Editing a minibinder against a Bilophila phage tail assembly protein

The starting design is a 93-residue minibinder that rests a sheet of four strands, together with a connecting loop, against a phage tail assembly protein from Bilophila. Every structure and every change in binding described here is computed, not measured.

The target sequence, possibly one domain of the protein: MEKTAKIALRYPAQLSDRTLSSITMRRPTVGDMLDYPIKNGGLDEEAALVATLTGLRPEDLRELDMEDYERLQDQLLTFRGQKRPGRDTGERAADAGGEPVPADPVAPAGCAGADA

The starting binder: DEEDFEDEALELYFPDGYKLTVIAYRDENGNIDVSIMFYRRGKPPSYEIFIRMNISYREFKKIKRELERYYRQKSVRKLRRYLKRLKKKAKAR

This is the structural model for those sequences.
């Protein structure tokens, strides 16, 4: 049953009342995307969506290492049937002079416009 | 039935733009780790009520039955009252 996914943290997060070593994320619905729209691509907008999908407060997410947060982003893209360009499939991009890093704060997990 | 439980996600839409979400999963000890989030849609990321608890499957079923009862009644007021009581019990643990 793949209605949820468990993400093991590489860097456990120290919350005020516990240490997190893993995070469980549920699949987003259209309702979730409408309730937590990512209009400007801000990390704060995306974090609100991620928090509700993981049963955490946005404050809790502030304690995560960014590498682990990026793994949550990757999981969200996976649930949406998308793939972050150039991260895990470096075969083709390895000699192309580097893949474009999405430097803008567009965070609707949908930087899907990056063509392979 | 209860041996088959691994996780559950519940989304219930209440009147006046309110939403209740529940994420529950069985932890390594066989208990259920439950997050309950109650908020008014359209103004992220603020939860009006947030509850986290680690409880038995039997206790989770009782809570879920109560939440569904208030959902059938379409009563934000009764739900809010129940959640405030539940939050107090969760802190007393």
């Amino acid at each position: 049953m793949e209605k949820t996914a468990k993400i093991a943290l590489r860097y456990p997060a120290q919350l005020s009342d516990r240490t997190l070593s893993s995070i469980t994320m549920r699949r987003p619905t259209v309702g979730d995307m409408l309730d937590y729209p990512i209009k400007n691509g801000g990390l704060d907008e995306e974090a609100a969506l991620v928090a509700t999908l993981t049963g955490l407060r946005p404050e809790d997410l502030r304690e995560l290492d960014m590498e682990d947060y990026e793994r949550l982003q990757d999981q969200l893209l996976t649930f949406r049937g998308q793939k972050r360009p150039g991260r895990d499939t470096g075969e083709r991009a390895a000699d192309a002079g580097g893949e474009p890093v999405p430097a803008d704060p567009v965070a609707p997990a949908g930087c899907a416009g990056a063509d392979a | 039935d209860e041996e088959d439980f691994e996780d559950e996600a519940l989304e219930l839409y209440f009147p006046d733009g309110y939403k209740l979400t529940v994420i529950a999963y069985r932890d390594e000890n066989g208990n259920i780790d439950v997050s309950i989030m109650f908020y008014r849609r359209g103004k992220p990321p603020s939860y009006e009520i947030f509850i986290r608890m680690n409880i038995s499957y039997r206790e989770f079923k009782k809570i879920k039955r109560e939440l569904e009862r208030y959902y059938r009644q379409k009563s934000v007021r009764k739900l809010r009252r129940y959640l405030k009581r539940l939050k107090k019990k969760a802190k007393a643990r």

Target residues are always labelled as such, and all others belong to the binder. A9, E11 and I23 gather around target R26, with E11 forming a salt bridge to it. K19 pairs with target D32 and D35, and D33 with target R18. S35, M37, Y47 and F50 cover the stretch from target T52 to R57, while Y39 and R41 lean on target Y36 and D35. Each step edits the incumbent, the best design so far, and its edits are carried forward only if the variant does better.

The first step makes K19H and Y39W. The variant is dropped, as it is predicted to bind worse. Histidine is mostly uncharged and is a poor substitute in the salt bridges to target D32 and D35, while tryptophan adds bulk beside target Y36. Either could matter, but the variant cannot be placed reliably on the target.

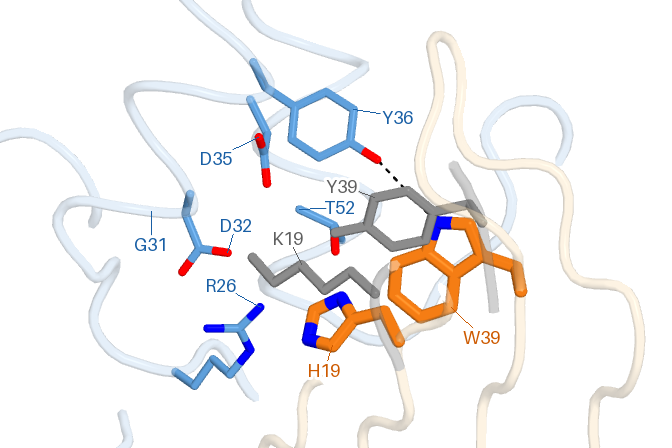
K19H and Y39W near target D32, D35 and Y36, with old side chains in gray, new ones in orange and target residues in blue. Only one of the repeated predictions is pictured each time, with dashes for its possible hydrogen bonds; the text counts only contacts that most of the models share.

Carrying M37R and P44F, the modelled complex appears less stable than the incumbent. M37 lies against target G55, and P44 grazes target Y36 and A48. No dependable arrangement emerges for the variant, so it is only an inference that a long, charged arginine fits poorly where methionine sits.

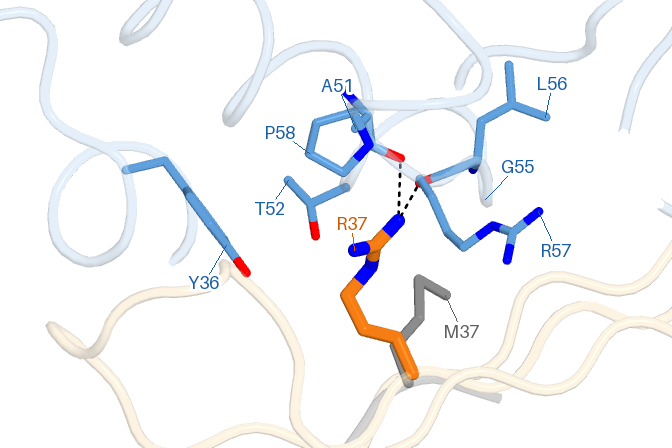
M37R beside target T52, G55 and R57.

With I23G and Y39F, predicted binding suffers. Glycine removes the side chain that rests on target R26 and T54, and it tends to weaken a strand. Phenylalanine keeps the ring near target Y36 but lacks the hydroxyl. Glycine seems the more disruptive edit, though the new contacts are too uncertain to tell.

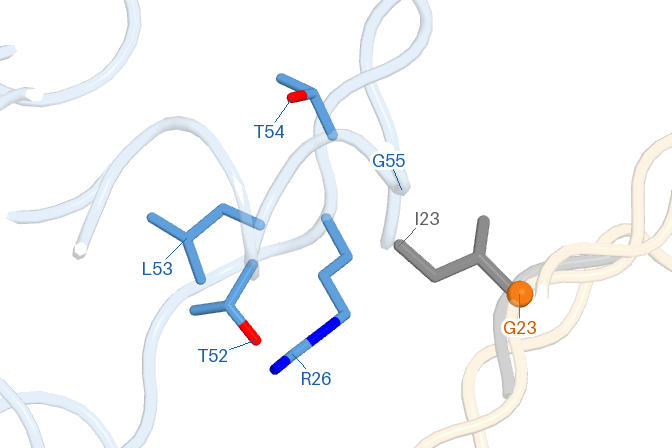
I23G near target R26 and T54, with the variant laid onto the earlier design's pose.

Next come Y25Q and P44G. Computed target engagement improves greatly, and the variant becomes the incumbent. Where tyrosine simply leans on target T24, glutamine hydrogen-bonds to that side chain and to the backbone of target S22 and T24, which suggests this strand rewards a flexible polar partner. G44 only brushes target Y36 but may relax the loop. D7 also trades its hydrogen bond to target T4 for bonds to target K6 and T24.

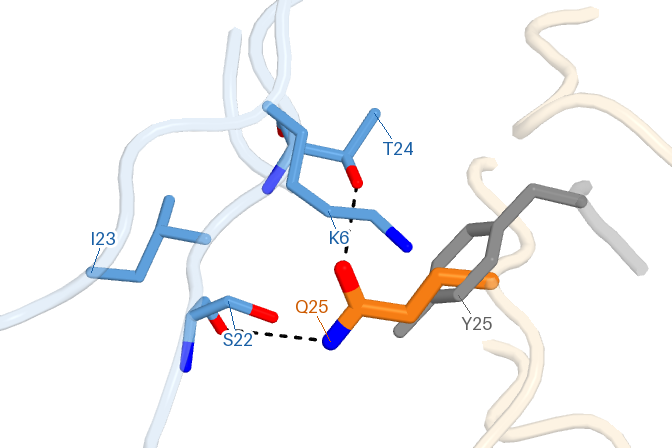
Y25Q alongside target K6, S22 and T24.

The variant with E8R and R41Y is expected to bind less tightly than the incumbent. Position 8 loses its faint touch on target T4, and tyrosine rests on target D35 as arginine does. Removing a positive charge beside that aspartate may be costly, as may the loss of D7's bonds to target K6 and T24.

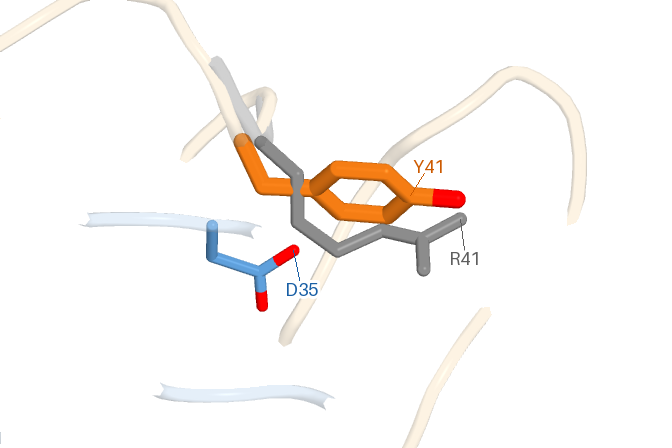
R41Y beside target D35, with the old binder laid onto the new pose.

D7A with T21N is a predicted improvement, and both edits stay. Alanine gives up the salt bridge to target K6 and the hydrogen bond to target T24. At position 21, however, simple contact with target R26 becomes hydrogen bonding to it and to both the side chain and backbone of target T52. The asparagine amide, able to donate and accept, plausibly repays what position 7 loses.

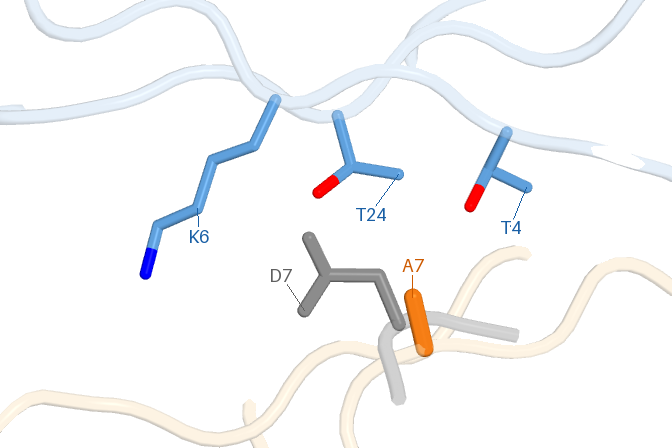
D7A near target T4, K6 and T24.

The following step tries A9Q and N21Y. This variant is discarded, with far worse predicted binding. Tyrosine removes the amide that bonds to target R26 and T52, and both edits add bulk around that arginine. Crowding is a reasonable guess, but there is no trustworthy model of the complex to confirm it.

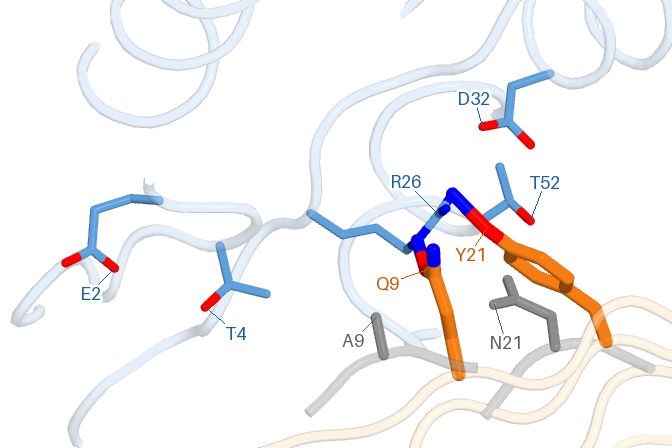
A9Q and N21Y around target T4, R26 and T52.

With P45K and K61E, the computed complex appears more stable, and it takes over as incumbent. Proline has no backbone NH and only skims the target, whereas K45 bonds through its backbone to target Y36. Nearby, the backbone of G42 bonds to target D35, and K43 settles on target P37 despite the like charge of target K39. E61 makes no lasting contact, so a better-seated loop is the likelier explanation.

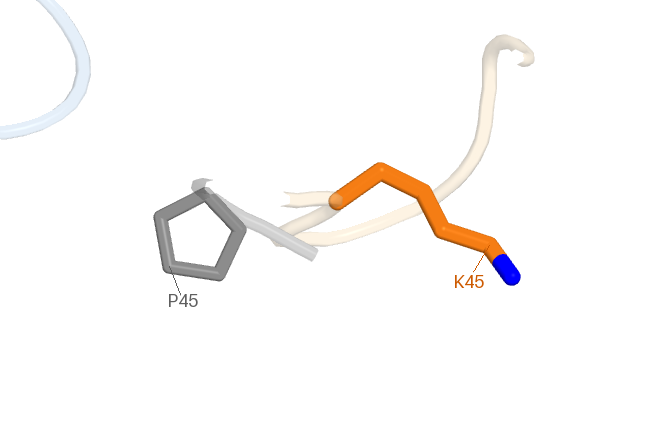
P45K, with the old binder laid onto the new pose and no target residue near enough to draw.

On making K19N and N21D, predicted binding suffers badly. D21 gains a salt bridge to target R26 but lacks asparagine's bonds to target T52, probably because a carboxylate cannot donate a hydrogen bond. N19 loses the salt bridge to target D32, and the loop's backbone bonds to target D35 and Y36 also disappear.

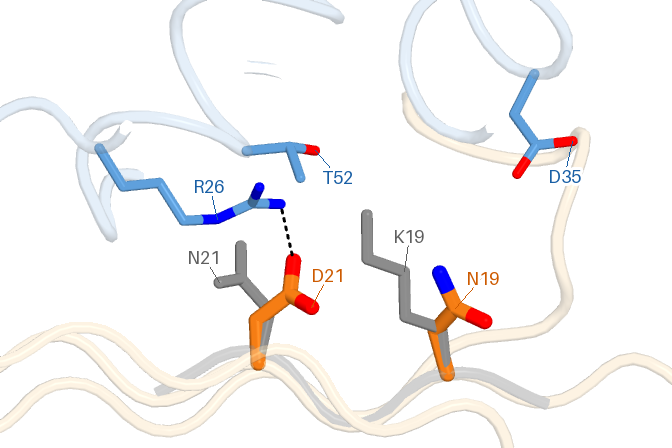
K19N and N21D near target R26, D35 and T52, with the old binder laid onto the new pose.

The effect of Q25E and E66R is to reduce modelled engagement. Glutamate pairs with target K6 and bonds to the side chains of target S22 and T24, but it lets go of their backbone. R66 has no settled partner on the target, and G42 loses its bond to target D35. The new charge pairing seems not to cover the lost backbone bonds.

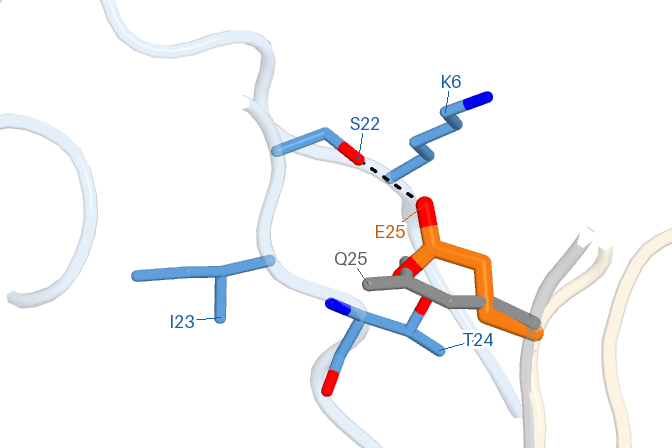
Q25E among target K6, S22 and T24.

A9G together with Q25N is expected to bind less tightly than the incumbent. Asparagine has glutamine's amide on a shorter stem, and it touches target T24 without forming any of the hydrogen bonds, so reach appears to matter. Glycine meanwhile removes the methyl group resting on target R26, and either loss could contribute.

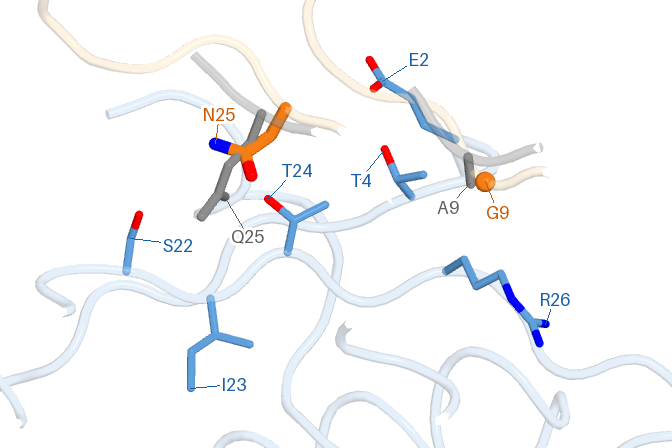
A9G and Q25N near target S22, T24 and R26.

A9T with K19R is predicted to be a wash, so the incumbent stands. Threonine sits on target R26 as alanine does, and arginine moves the salt bridge at position 19 from target D32 to target D35. Elsewhere, new bonds from Y39 and K45 may offset bonds lost by Q25 and G42.

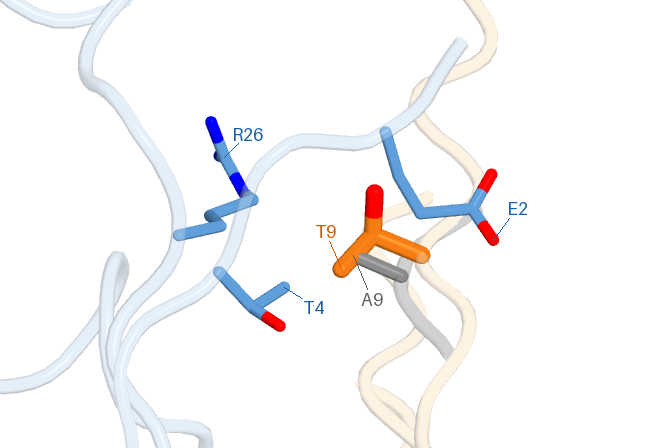
A9T beside target E2, T4 and R26.

Next are E11Y and G42N. The variant is set aside, with weaker predicted binding. Tyrosine spreads over target R26, T29 and D32 and hydrogen-bonds to the aspartate, but it gives up the salt bridge to target R26. N42 loses glycine's backbone bond to target D35. Broader contact apparently does not replace these specific interactions.

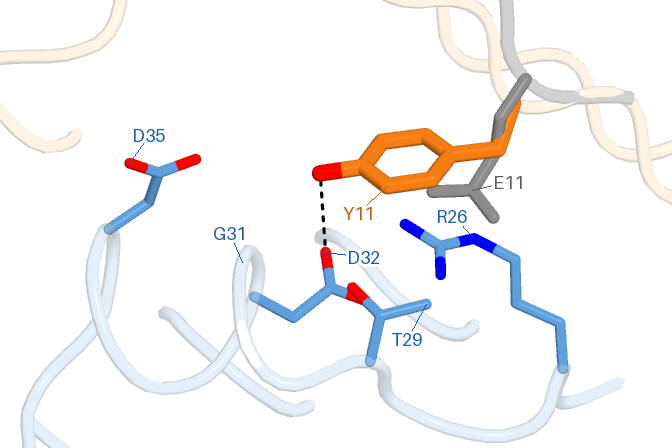
E11Y near target R26, T29 and D32.

Carrying I23L and D33E, the modelled complex appears less stable than the incumbent. Isoleucine by now touches target T24, R26, L53, T54 and G55, while leucine, which branches farther from the backbone, keeps only target T54 and G55. E33 retains the salt bridge to target R18 but no longer nestles against it. Even conservative edits can loosen a fit.

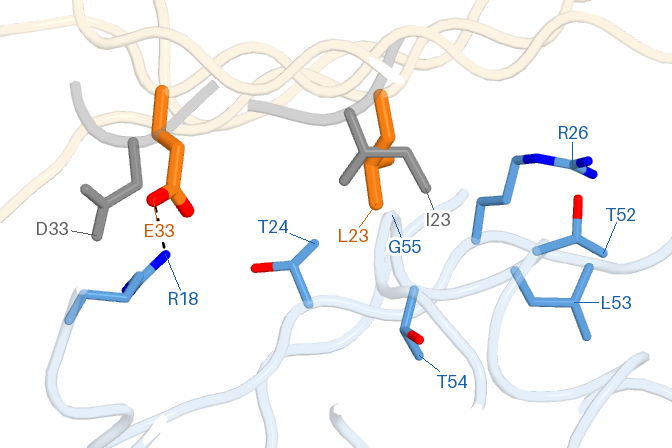
I23L and D33E with target R18, R26, T54 and G55.

When D33E is paired with E66R instead, computed binding falls sharply. E33 again keeps its salt bridge but loses close packing with target R18, and R66 makes no stable contact. Q25 loses its bond to the backbone of target S22, and G42 its bond to target D35. Both losses also occur in the previous step, so the contacts do not explain the larger drop.

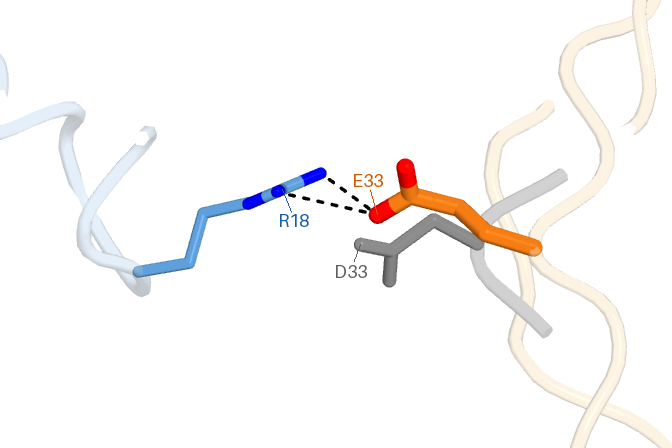
D33E beside target R18.

A9N and E28D lower predicted engagement. Asparagine still rests on target R26, but the shorter D28 lacks glutamate's hydrogen bond to target S21. I23 also slips off target T24, and Q25 off the backbone of target S22, which suggests a looser hold along that strand.

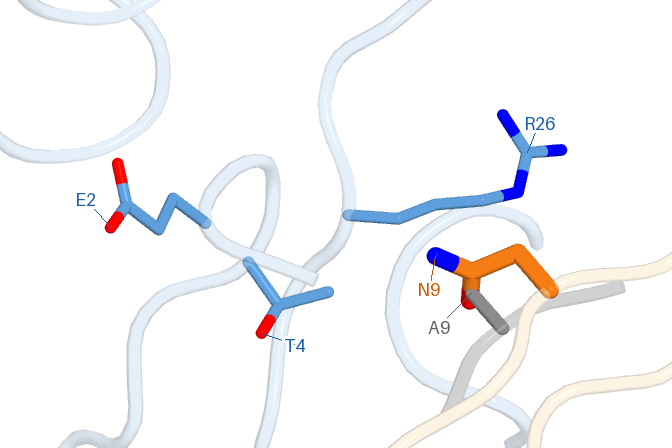
A9N near target E2, T4 and R26.

The variant with G44P and F50Y is expected to bind far less tightly than the incumbent. Tyrosine looks useful locally, keeping contact with target R57 and adding a hydrogen bond to the backbone of target G55. But proline stiffens the loop, and both positions 42 and 44 lose their backbone bonds to target D35. The loop is the likelier culprit, though the edits are not tested apart.

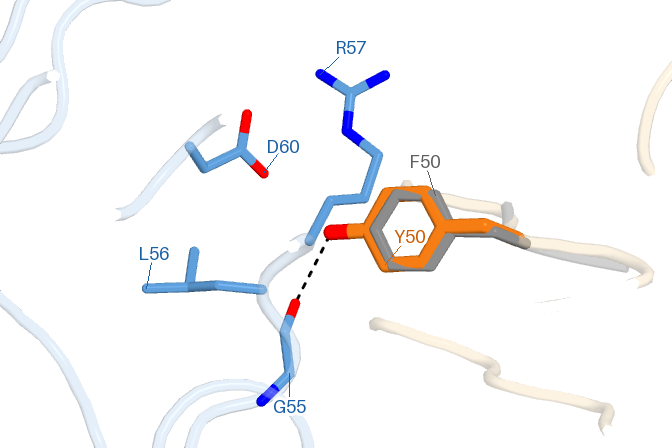
F50Y against target G55, L56 and R57.

K19Y with I23Y is predicted to be a large setback. Y19 hydrogen-bonds to target R26 at the price of the salt bridge to target D32. Y23, for all its size, keeps only target T54 and G55 from isoleucine's patch, and N21 loses its bonds to the side chains of target R26 and T52. The rings may be too big for this region.

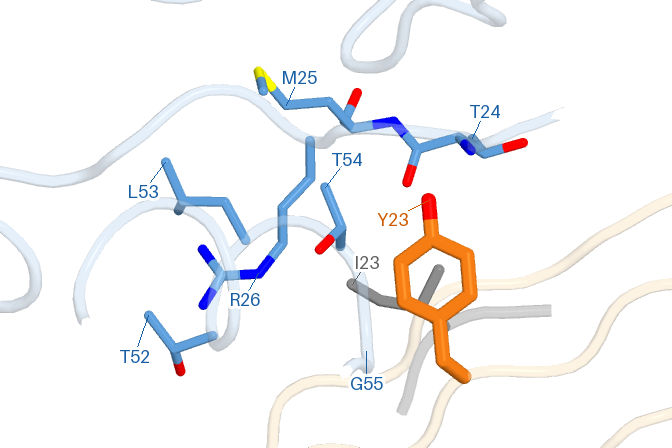
I23Y near target R26, T54 and G55.

The next step makes I23H and M37Q. This variant is a keeper, predicted to bind better. Histidine preserves most of isoleucine's packing and adds hydrogen bonds to the backbone of target L53 and G55. Glutamine keeps methionine's contact with target G55 while bonding to target T52 and the backbone of target A51 and L56. Together these gains seem to outweigh N21's lost bonds to target R26 and the backbone of target T52.

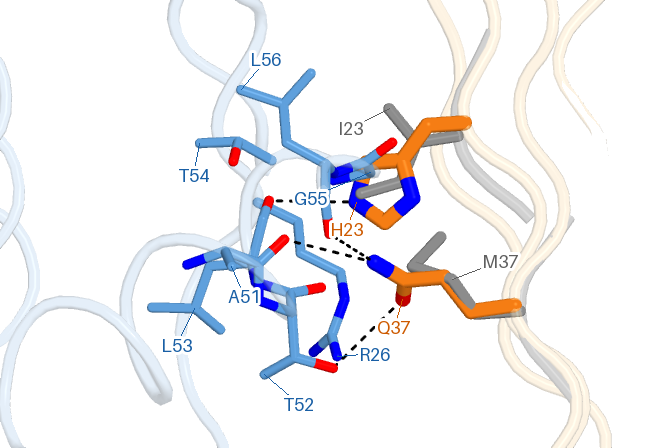
I23H and M37Q with target R26 and the stretch from target A51 to L56.

That variant is the best design overall. It carries D7A, T21N, I23H, Y25Q, M37Q, P44G, P45K and K61E, has a confidently modelled interface, and is predicted to bind far better than the start.

Its sequence: DEEDFEAEALELYFPDGYKLNVHAQRDENGNIDVSIQFYRRGKGKSYEIFIRMNISYREFEKIKRELERYYRQKSVRKLRRYLKRLKKKAKAR

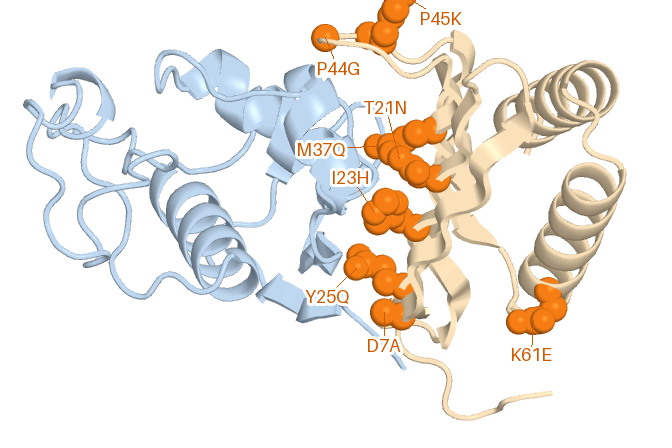
The whole final complex, with the target in pale blue, the binder in pale orange and side chains that differ from the start as orange spheres.

Above all, the predictions favor uncharged polar side chains that reach this target's backbone. Q25 serves target S22 and T24, while H23 and Q37, supported by N21, S35 and Y47, serve the stretch from target A51 to L56. Around them, the favored design keeps a small residue at position 9 against target R26, along with salt bridges from E11 to target R26, from D33 to target R18, and from a positive residue at position 19 to target D32 or D35. In the loop, glycine at positions 42 and 44 and lysine in place of proline at 45 accompany backbone bonds to target D35 and Y36.

The predictions disfavor variants with an acid in place of the amide at position 21 or 25, a shorter amide at 25, tyrosine at 19, 21 or 23, glycine or leucine at 23, a longer acid at 33, arginine at 37, or proline back at 44. Since every step changes two residues, each preference is an inference. The recurring lesson is to weigh a new contact against the backbone hydrogen bonds lost along with it, including those far from the edit.